Helical minibinder mutants against an AbrB/MazE/SpoVT family DNA-binding domain

Target, AbrB/MazE/SpoVT family DNA-binding domain-containing protein: MPIVKIGRSRQITIPKKLFDALALKEGDYVEVERRGNRIILTPKLLLDREEAKAELFKLIDRIRKRNEDLRPEEVEEIIAEALEEVRAKKR
Starting binder, a 68-residue minibinder: MKLSRREKGKKALEKLKSILSEPLSKEDEKFIIKTGLGISDEELEELAKLIKKNAPYFADIVKEYDFN

Folding the sequences together gives this model.
């Protein structure tokens, strides 16, 4: 397990093995958080992906609840008709 | 002007096809139409932004969302 020395201005060098394992590149961002006696670095891209996914699921859930009055077969018919109309138009 | 749920689902698909420059699978198209039923214009803009953010992983996200 690599050990790194804290340098001036509270700087540390992320060991290359860990850097590459997280698919980080020079210029990327990490979010920094204290958790107990630990400092956790999370790649910003991963946080953005998970945050965007969570927001997407929240929006989809809200719309799905709005359509709870529709029966499942009704929903499938609407989808099938919409697909036919869109694909016919594409010709 | 108010659109039926079906028309709003179609609008969502057409908007997202224009954003996602690649052909969508039939399963992805069904997912988008289903998600867009009764969607408001504001929600459609939000959906478009979120789908664009997730574009590299969209197929995986579709599998992760459970409609049950």
């Amino acid at each position: 397990m690599p050990i790194v020395k804290i340098g001036r201005s509270r700087q540390i060098t992320i060991p290359k093995k860990l850097f590459d394992a997280l698919a980080l590149k020079e210029g990327d961002y990490v979010e920094v958080e204290r958790r107990g006696n630990r400092i956790i670095l999370t790649p910003k891209l991963l946080l953005d992906r998970e945050e965007a996914k969570a927001e997407l699921f929240k929006l989809i859930d809200r719309i799905r609840k709005r359509n709870e009055d529709l029966r499942p077969e009704e929903v499938e018919e609407i989808i099938a008709e919409a697909l036919e109309e869109v694909r016919a138009k594409k010709r | 002007m108010k659109l039926s749920r079906r028309e709003k689902g179609k609008k969502a698909l057409e908007k997202l096809k224009s954003i996602l420059s690649e052909p969508l699978s039939k399963e992805d198209e069904k997912f988008i139409i289903k998600t867009g039923l009764g969607i408001s214009d504001e929600e459609l803009e939000e959906l478009a932004k979120l789908i664009k953010k997730n574009a590299p992983y969209f197929a995986d996200i579709v599998k992760e969302y459970d409609f049950n």

Every structure and binding outcome below is computed from modeled complexes of binder and target; none is measured.

1. Mutant L13M/K53R alters two contact positions of the starting design, which serves as the first parent. L13, on the binder's first helix, packs against the target's V86; K53, on its third, lies against A52. Shown here is this binder carrying both mutations, which is predicted to underperform the parent in binding the target. The parent is kept. The mutant's modeled pose is too uncertain to show new contacts, and since both swaps are conservative, the loss stays unexplained.

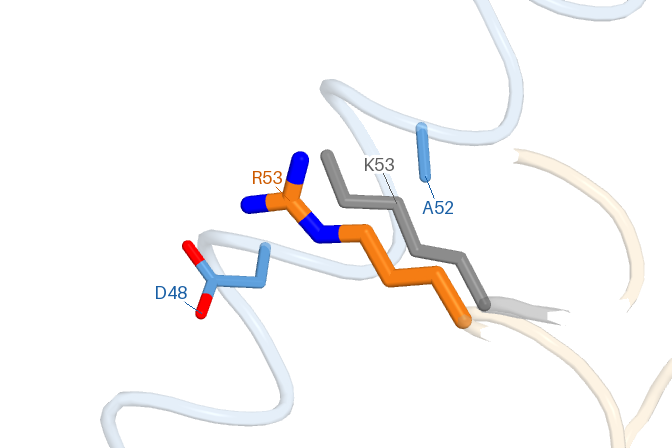
K53R near the target's D48 and A52, with the old side chain in gray, the new one in orange and the target's residues in blue. Throughout, dashed lines are the polar contacts of just the one model drawn; the description keeps to bonds found in a majority of the models.

2. Mutant K30I/L37S changes the second helix. K30 packs on the target's I79 and L83, while L37 hydrogen-bonds to N67 through its backbone. The K30I/L37S variant was built from the parent; toward the target, it is predicted to be much the weaker binder, and it is dropped. No reliable pose emerges. Serine is smaller and more polar than leucine, which probably suits the neighborhood of V75 and I78 poorly, though K30I may share the blame.

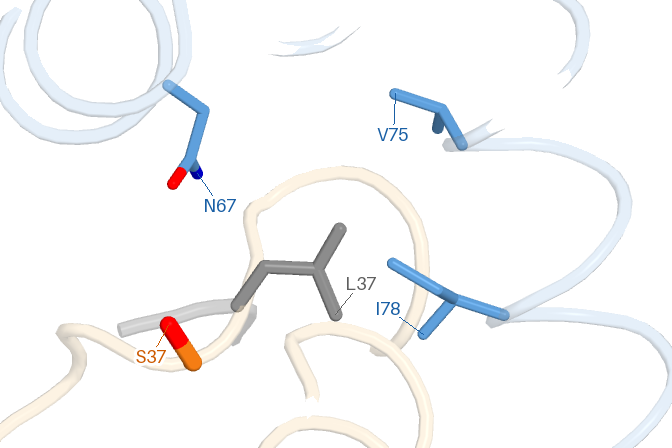
L37S laid onto the parent's pose, with the target's N67, V75 and I78.

3. Mutant R5L/L37F pairs a first-helix mutation with another at position 37. R5 hydrogen-bonds to the target's N67, forms a salt bridge with D69 and packs on L70; L37 again offers its backbone to N67. With R5L/L37F, the binder may well bind the target far less avidly, according to the prediction. The parent stands. The new contacts cannot be read with confidence, but leucine has no charge with which to answer D69, a likely part of the cost.

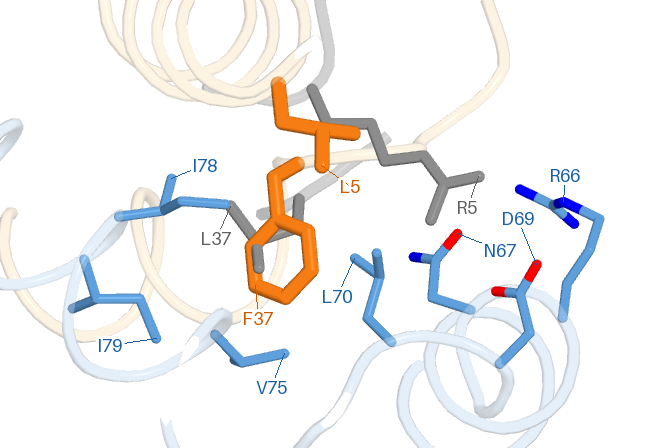
R5L and L37F, with the target's R66, N67, D69, L70, V75, I78 and I79.

4. Mutant K26E/F31L/I39A/K63E spreads four mutations over the binder. On helix 2, K26 packs on the target's L83 and F31 on I60; I39, in the following loop, packs on I63; K63, on helix 3, has no steady contact. K26E/F31L/I39A/K63E against the target: unfavorable, by prediction. The parent is retained. The model does not settle on a clear pose. Alanine offers I63 less surface than isoleucine does, which may contribute, but nothing here separates the four.

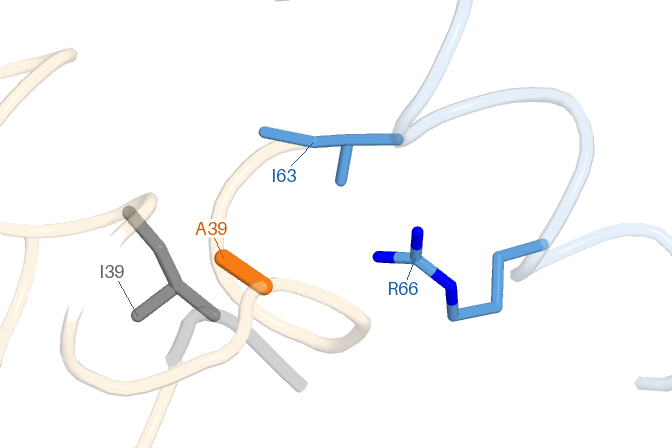
I39A, with the target's I63 and R66.

5. Mutant R5N/L13I returns to the first helix. R5 holds the target's N67, D69 and L70 as before, and L13 packs on V86. The R5N/L13I variant is predicted to bind the target worse, so the parent remains. Its contacts cannot be assigned confidently. Asparagine is polar but uncharged, so it cannot replace arginine's salt bridge with D69; that is a plausible cause, with L13I not excluded.

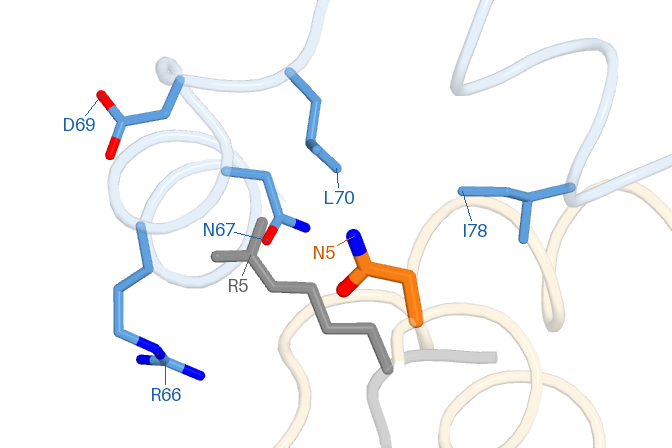
R5N, with the target's R66, N67, D69, L70 and I78.

6. Mutant L13M/E29D combines L13, seated on the target's V86, with E29 on helix 2, which packs on L83 and forms a salt bridge with R87. Entry type: variant. Change: L13M/E29D. Predicted verdict: destabilizing for binding. The parent is unchanged. M13 still covers V86, but D29 only grazes L83 and no longer pairs with R87, perhaps because aspartate is shorter. Elsewhere, L37 gains packing on I78 and I51 loses L56.

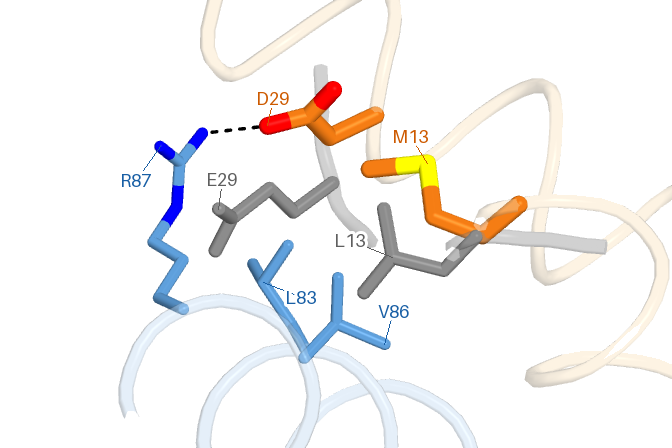
L13M and E29D, with the target's L83, V86 and R87.

7. Mutant E29L/Y65E removes E29, with its L83 packing and R87 salt bridge, and Y65, near the end of helix 3. Y65 packs on the target's F57, I60 and D61 and hydrogen-bonds to D61 and R64. Shown here is this binder carrying both mutations, which is predicted to fall short of the parent in binding the target. The parent carries on. The pose is unresolved. Glutamate at 65 would lack the aromatic ring and bring negative charge toward D61, a probable handicap.

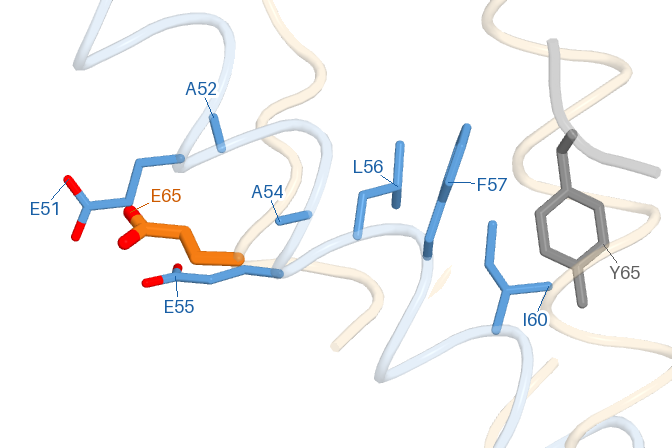
Y65E laid onto the parent's pose, with the target's E51, A52, A54, E55, L56, F57 and I60.

8. Mutant K2N/L37M/L47F/I61F changes one terminal residue and three at the interface. K2 has no steady contact; L37 gives N67 a backbone hydrogen bond; on helix 3, L47 packs on the target's L59 and I61 on K53 and F57. The variant was built from the parent; toward the target, it is predicted to be the stronger binder, and it becomes the new parent. M37 now packs on N67, V75 and I78, F47 on L56, L59 and I60, and F61 on R49, A52, K53, L56 and F57. N2 remains idle. R5 gains a hydrogen bond to the backbone of R66, and E43 reaches I63. The larger aromatic side chains probably cover more nonpolar surface, though the four mutations are not separated.

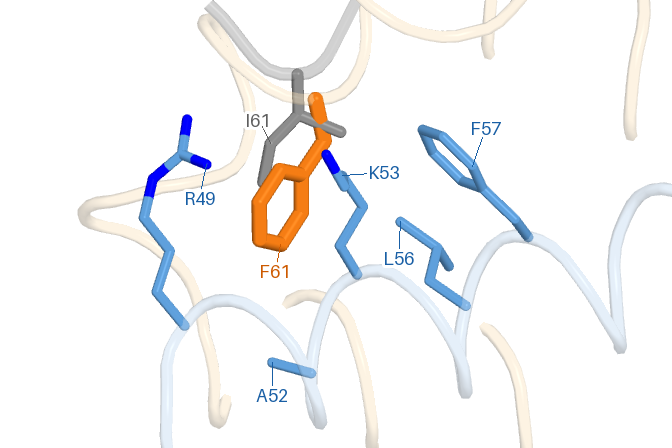
I61F, with the target's R49, A52, K53, L56 and F57.

9. Mutant K34A/N68Q trims helix 2 and alters the C-terminal residue. K34 packs on the target's V75 and I79; N68 only skims R64. With K34A/N68Q, the binder may well bind the target more avidly, as predicted, and this mutant becomes the parent. A34 makes only light contact with R64, N67 and I79, while Q68 packs on F57. F31 gains a backbone hydrogen bond to R64; T35 packs on I63 and hydrogen-bonds to R64. E29 loses R87, and I51 loses L56. Alanine's small size may let neighboring residues sit closer.

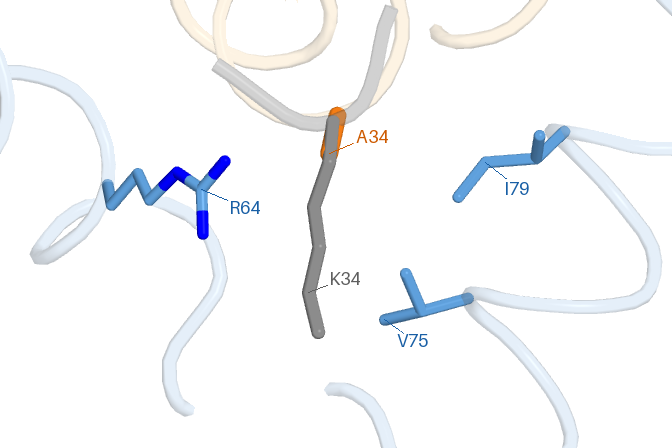
K34A, with the target's R64, V75 and I79.

10. Mutant L50Y/Y57E alters helix 3, where L50 packs on the target's E55 and L56 and Y57 on R49. L50Y/Y57E against the target: strongly unfavorable, by prediction. The parent holds. With no dependable pose, the contacts cannot explain the drop. Tyrosine is bulkier and more polar than leucine, which may suit the site beside L56 badly, but Y57E is an equal suspect.

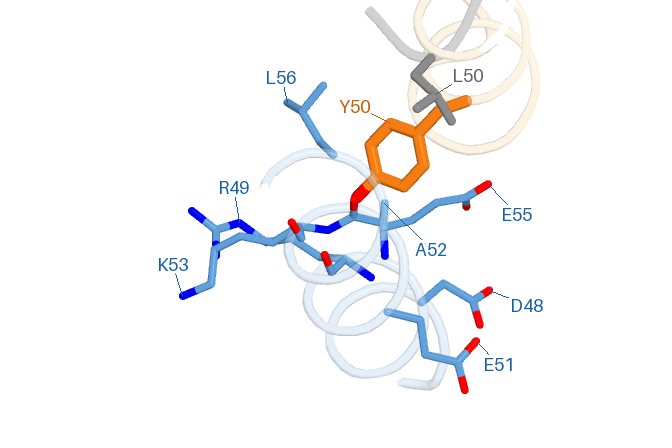
L50Y laid onto the parent's pose, with the target's D48, R49, E51, A52, K53, E55 and L56.

11. Mutant L13R/F31L replaces L13, which packs on the target's V86, and F31, which packs on I60 and hydrogen-bonds to R64 through its backbone. The L13R/F31L variant is predicted to bind the target about as well as the parent, which is kept. R13 still packs on V86 despite lying near the like-charged K90; L31 keeps I60 but loses the R64 bond. F58 gains L56, F61 gains F57 and Y65 gains a hydrogen bond to R64, while K30 loses L83, T35 its hydrogen bond to R64 and E43 its salt bridge with R62. These changes may offset one another.

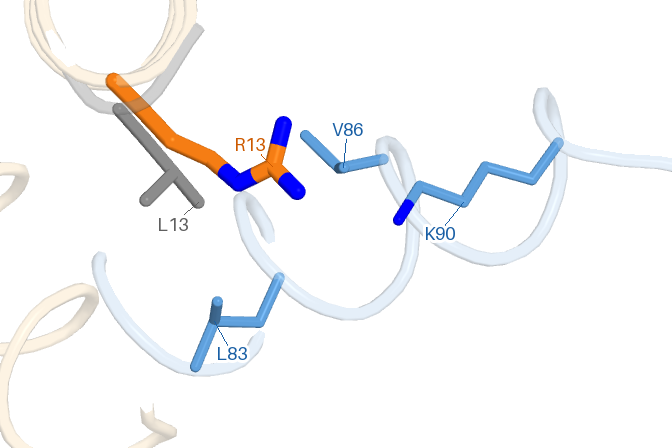
L13R, with the target's L83, V86 and K90.

12. Mutant R6K/L50F joins helices 1 and 3. R6 packs on the target's I78, E81, A82 and E85, with a salt bridge to E85; L50 packs on E55 and L56. Entry type: variant. Change: R6K/L50F. Predicted verdict: strongly destabilizing for binding. The parent survives. K6 keeps every contact and adds a salt bridge with E81; F50 adds A52, and I51 gains L56. R5 loses its hydrogen bond to N67, and F31 its backbone bond to R64. With position 6 so well preserved, the bulkier F50 is the likelier source of trouble.

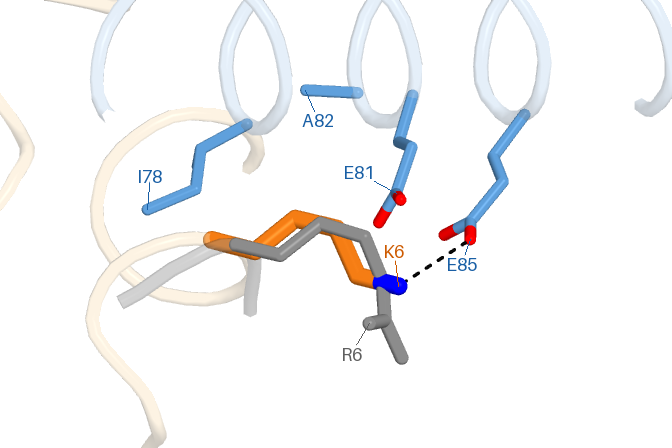
R6K, with the target's I78, E81, A82 and E85.

13. Mutant K17Y/I51G changes two marginal positions: K17, on helix 1, sits near the like-charged K90 of the target, and I51, on helix 3, lightly touches L56. Shown here is this binder carrying both mutations, which is predicted to underperform the parent by a wide margin. The parent remains. Neither new residue has a steady contact. E29 regains R87, A34 gains a backbone hydrogen bond to N67 and T35 packs on R64, while F31 loses its backbone bond to R64 and F47 loses I60. These modest shifts do not explain so large a fall.

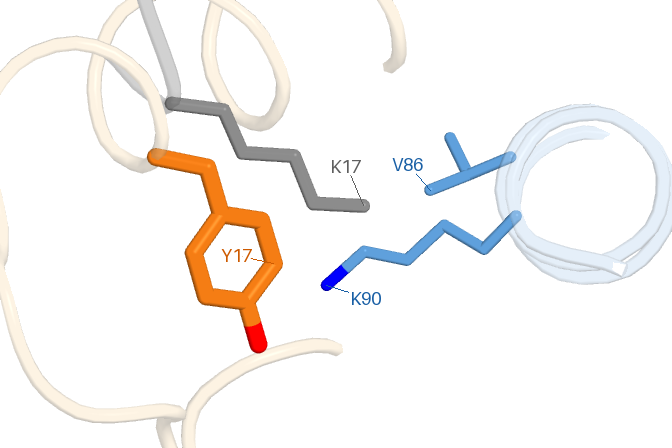
K17Y, with the target's V86 and K90.

14. Mutant A34M/D60E enlarges two side chains. A34 lightly touches the target's R64, N67 and I79; D60, on helix 3, forms a salt bridge with R49. The variant was built from the parent; toward the target, it is predicted to be the weaker binder, and it is set aside. M34 packs on V75 and I79, and E60 keeps R49. M37 gains a backbone hydrogen bond to N67, I51 gains L56 and Y65 hydrogen-bonds to R64. However, F31 loses its backbone bond to R64, and T35 loses both I63 and R64. The longer methionine may crowd its neighbors.

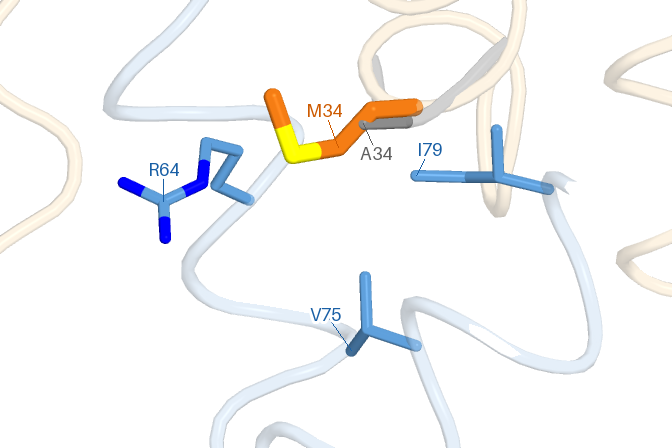
A34M, with the target's R64, V75 and I79.

15. Mutant I39A/L50F/Y57N/F61M alters four contacts: I39 on the target's I63, L50 on E55 and L56, Y57 on R49, and F61 on R49, A52, K53 and L56. With these mutations, the binder may well bind the target far less avidly, by prediction. The parent is retained. A39 keeps I63, F50 keeps only E55, N57 touches nothing steadily and M61 keeps only K53 and L56. A34 gains a backbone hydrogen bond to N67, but R5 loses N67, R6 loses I78 and F31 loses its backbone bond to R64. Part of the cost is probably the lost aromatic surface at 57 and 61.

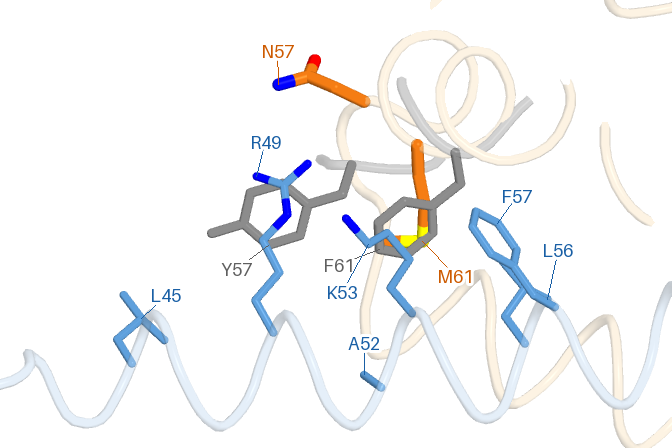
Y57N and F61M, with the target's L45, R49, A52, K53, L56 and F57.

16. Mutant I39V/E46D makes two small reductions. I39 packs on the target's I63; E46, on helix 3, packs on L59 and forms a salt bridge with R62, despite lying near the like-charged E55. I39V/E46D against the target: strongly unfavorable, by prediction. The parent stays. V39 keeps I63, but D46 has no steady contact, perhaps because it is shorter. R5 loses N67, F31 its backbone bond to R64 and E43 its salt bridge with R62; E29 gains R87, A34 gains I79 and F47 gains I63.

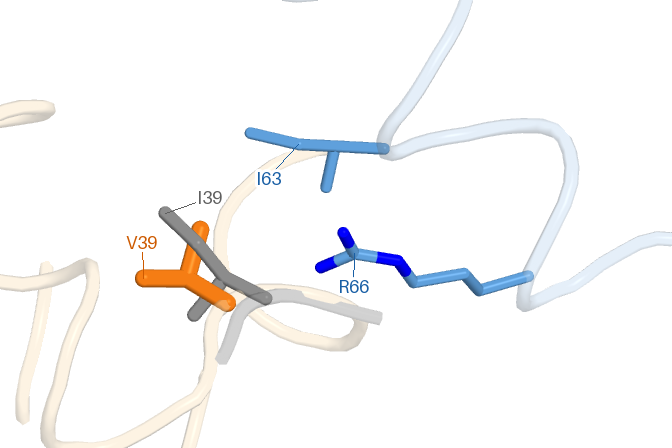
I39V, with the target's I63 and R66.

17. Mutant M37R/S40A/L50Y/E64H changes M37, packed on the target's N67, V75 and I78; S40, a loop residue brushing R66; L50, on E55 and L56; and E64, which packs on K53 and forms salt bridges with R49 and K53. The variant is predicted to bind the target much worse, so the parent continues. Its pose is not trustworthy. Arginine would bring charge to the nonpolar V75 and I78, a plausible penalty among several.

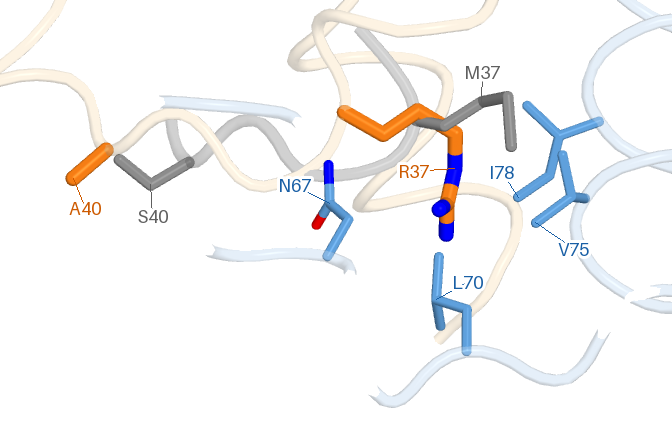
M37R and S40A, with the target's N67, L70, V75 and I78.

18. Mutant G38Y/E46M/L50Y/Q68H changes G38, whose backbone hydrogen-bonds to the target's R66; E46, on L59 and R62; L50, on E55 and L56; and Q68, on F57. Entry type: variant. Change: G38Y/E46M/L50Y/Q68H. Predicted verdict: strongly destabilizing for binding. The parent is untouched. No contact can be read reliably. Methionine at 46 has no charge to pair with R62, one likely loss among four mutations.

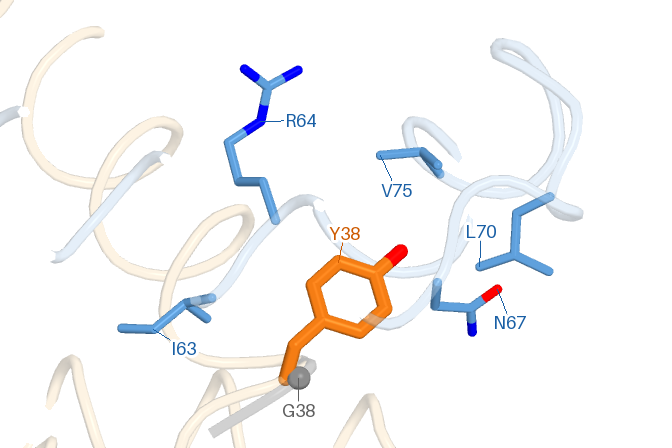
G38Y, with the target's I63, R64, N67, L70 and V75.

19. Mutant R6K/K26E changes R6, which packs on the target's I78, E81, A82 and E85 and forms a salt bridge with E85, and K26, on helix 2, which lies near the like-charged R87. Shown here is this binder carrying both mutations, which is predicted to outperform the parent in binding the target, and it replaces the parent. K6 keeps the old contacts and adds a salt bridge with E81. E26 packs on L83 and pairs with R87, as does E29; A34 packs on I79. Exchanging repulsion for attraction at R87 probably helps, although R6K is not tested separately.

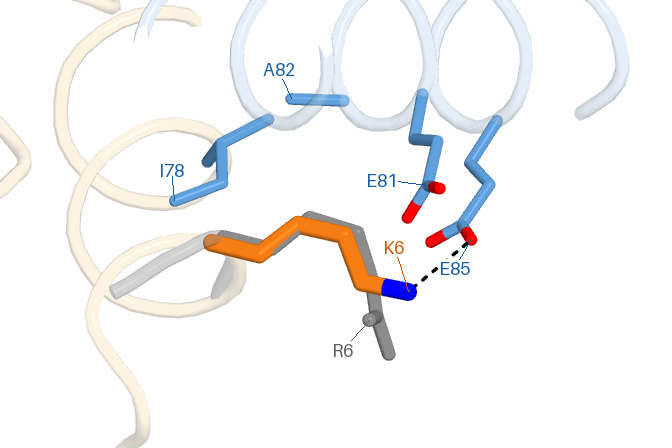
R6K, with the target's I78, E81, A82 and E85.

This last mutant is the best design overall, predicted to bind far better than the starting binder. It carries K2N, R6K, K26E, K34A, L37M, L47F, I61F and N68Q.

Final binder: MNLSRKEKGKKALEKLKSILSEPLSEEDEKFIIATGMGISDEELEEFAKLIKKNAPYFADFVKEYDFQ

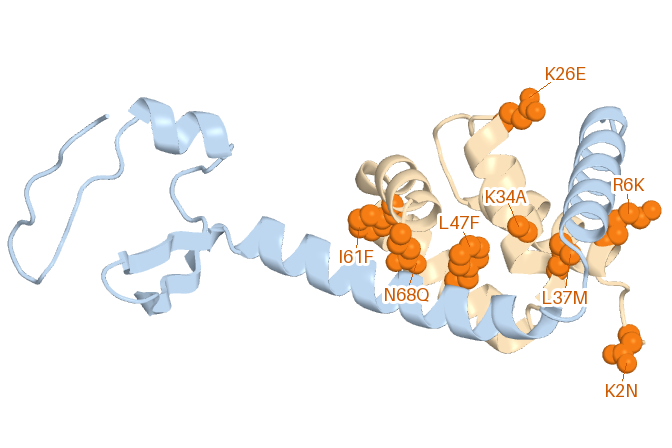
The whole final complex, with the target in pale blue, the binder in pale orange and the side chains that differ from the start as orange spheres.

What does this target want from a binder? The predictions favor nonpolar side chains of the right size along its greasy surface. At position 37, methionine suits N67, V75 and I78; serine, phenylalanine and arginine each appear in much weaker mutants, always with companions. At 50, leucine is the safe choice beside L56, since every mutant with phenylalanine or tyrosine there falls far behind, though none tests the change alone. Aromatic residues serve well at 47 and 61, over L56 and its neighbors, and are best kept at 57 and 65. Position 34 appears to prefer a small residue, while 13 tolerates even arginine when paired with F31L.

Charge should answer charge. Basic residues at 5, 6 and 10 face D69, E81 and E85; acidic residues at 26 and 29 face R87, those at 43 and 46 face R62, and E64 faces R49 and K53. The R87 pairing helps but is not indispensable, since one improved mutant lacks the E29 salt bridge. Best avoided are uncharged replacements at 5, shortened or neutral ones at 46, and polar or oversized ones at 37. Because most mutations were tested in groups, these remain preferences of the model, not settled rules.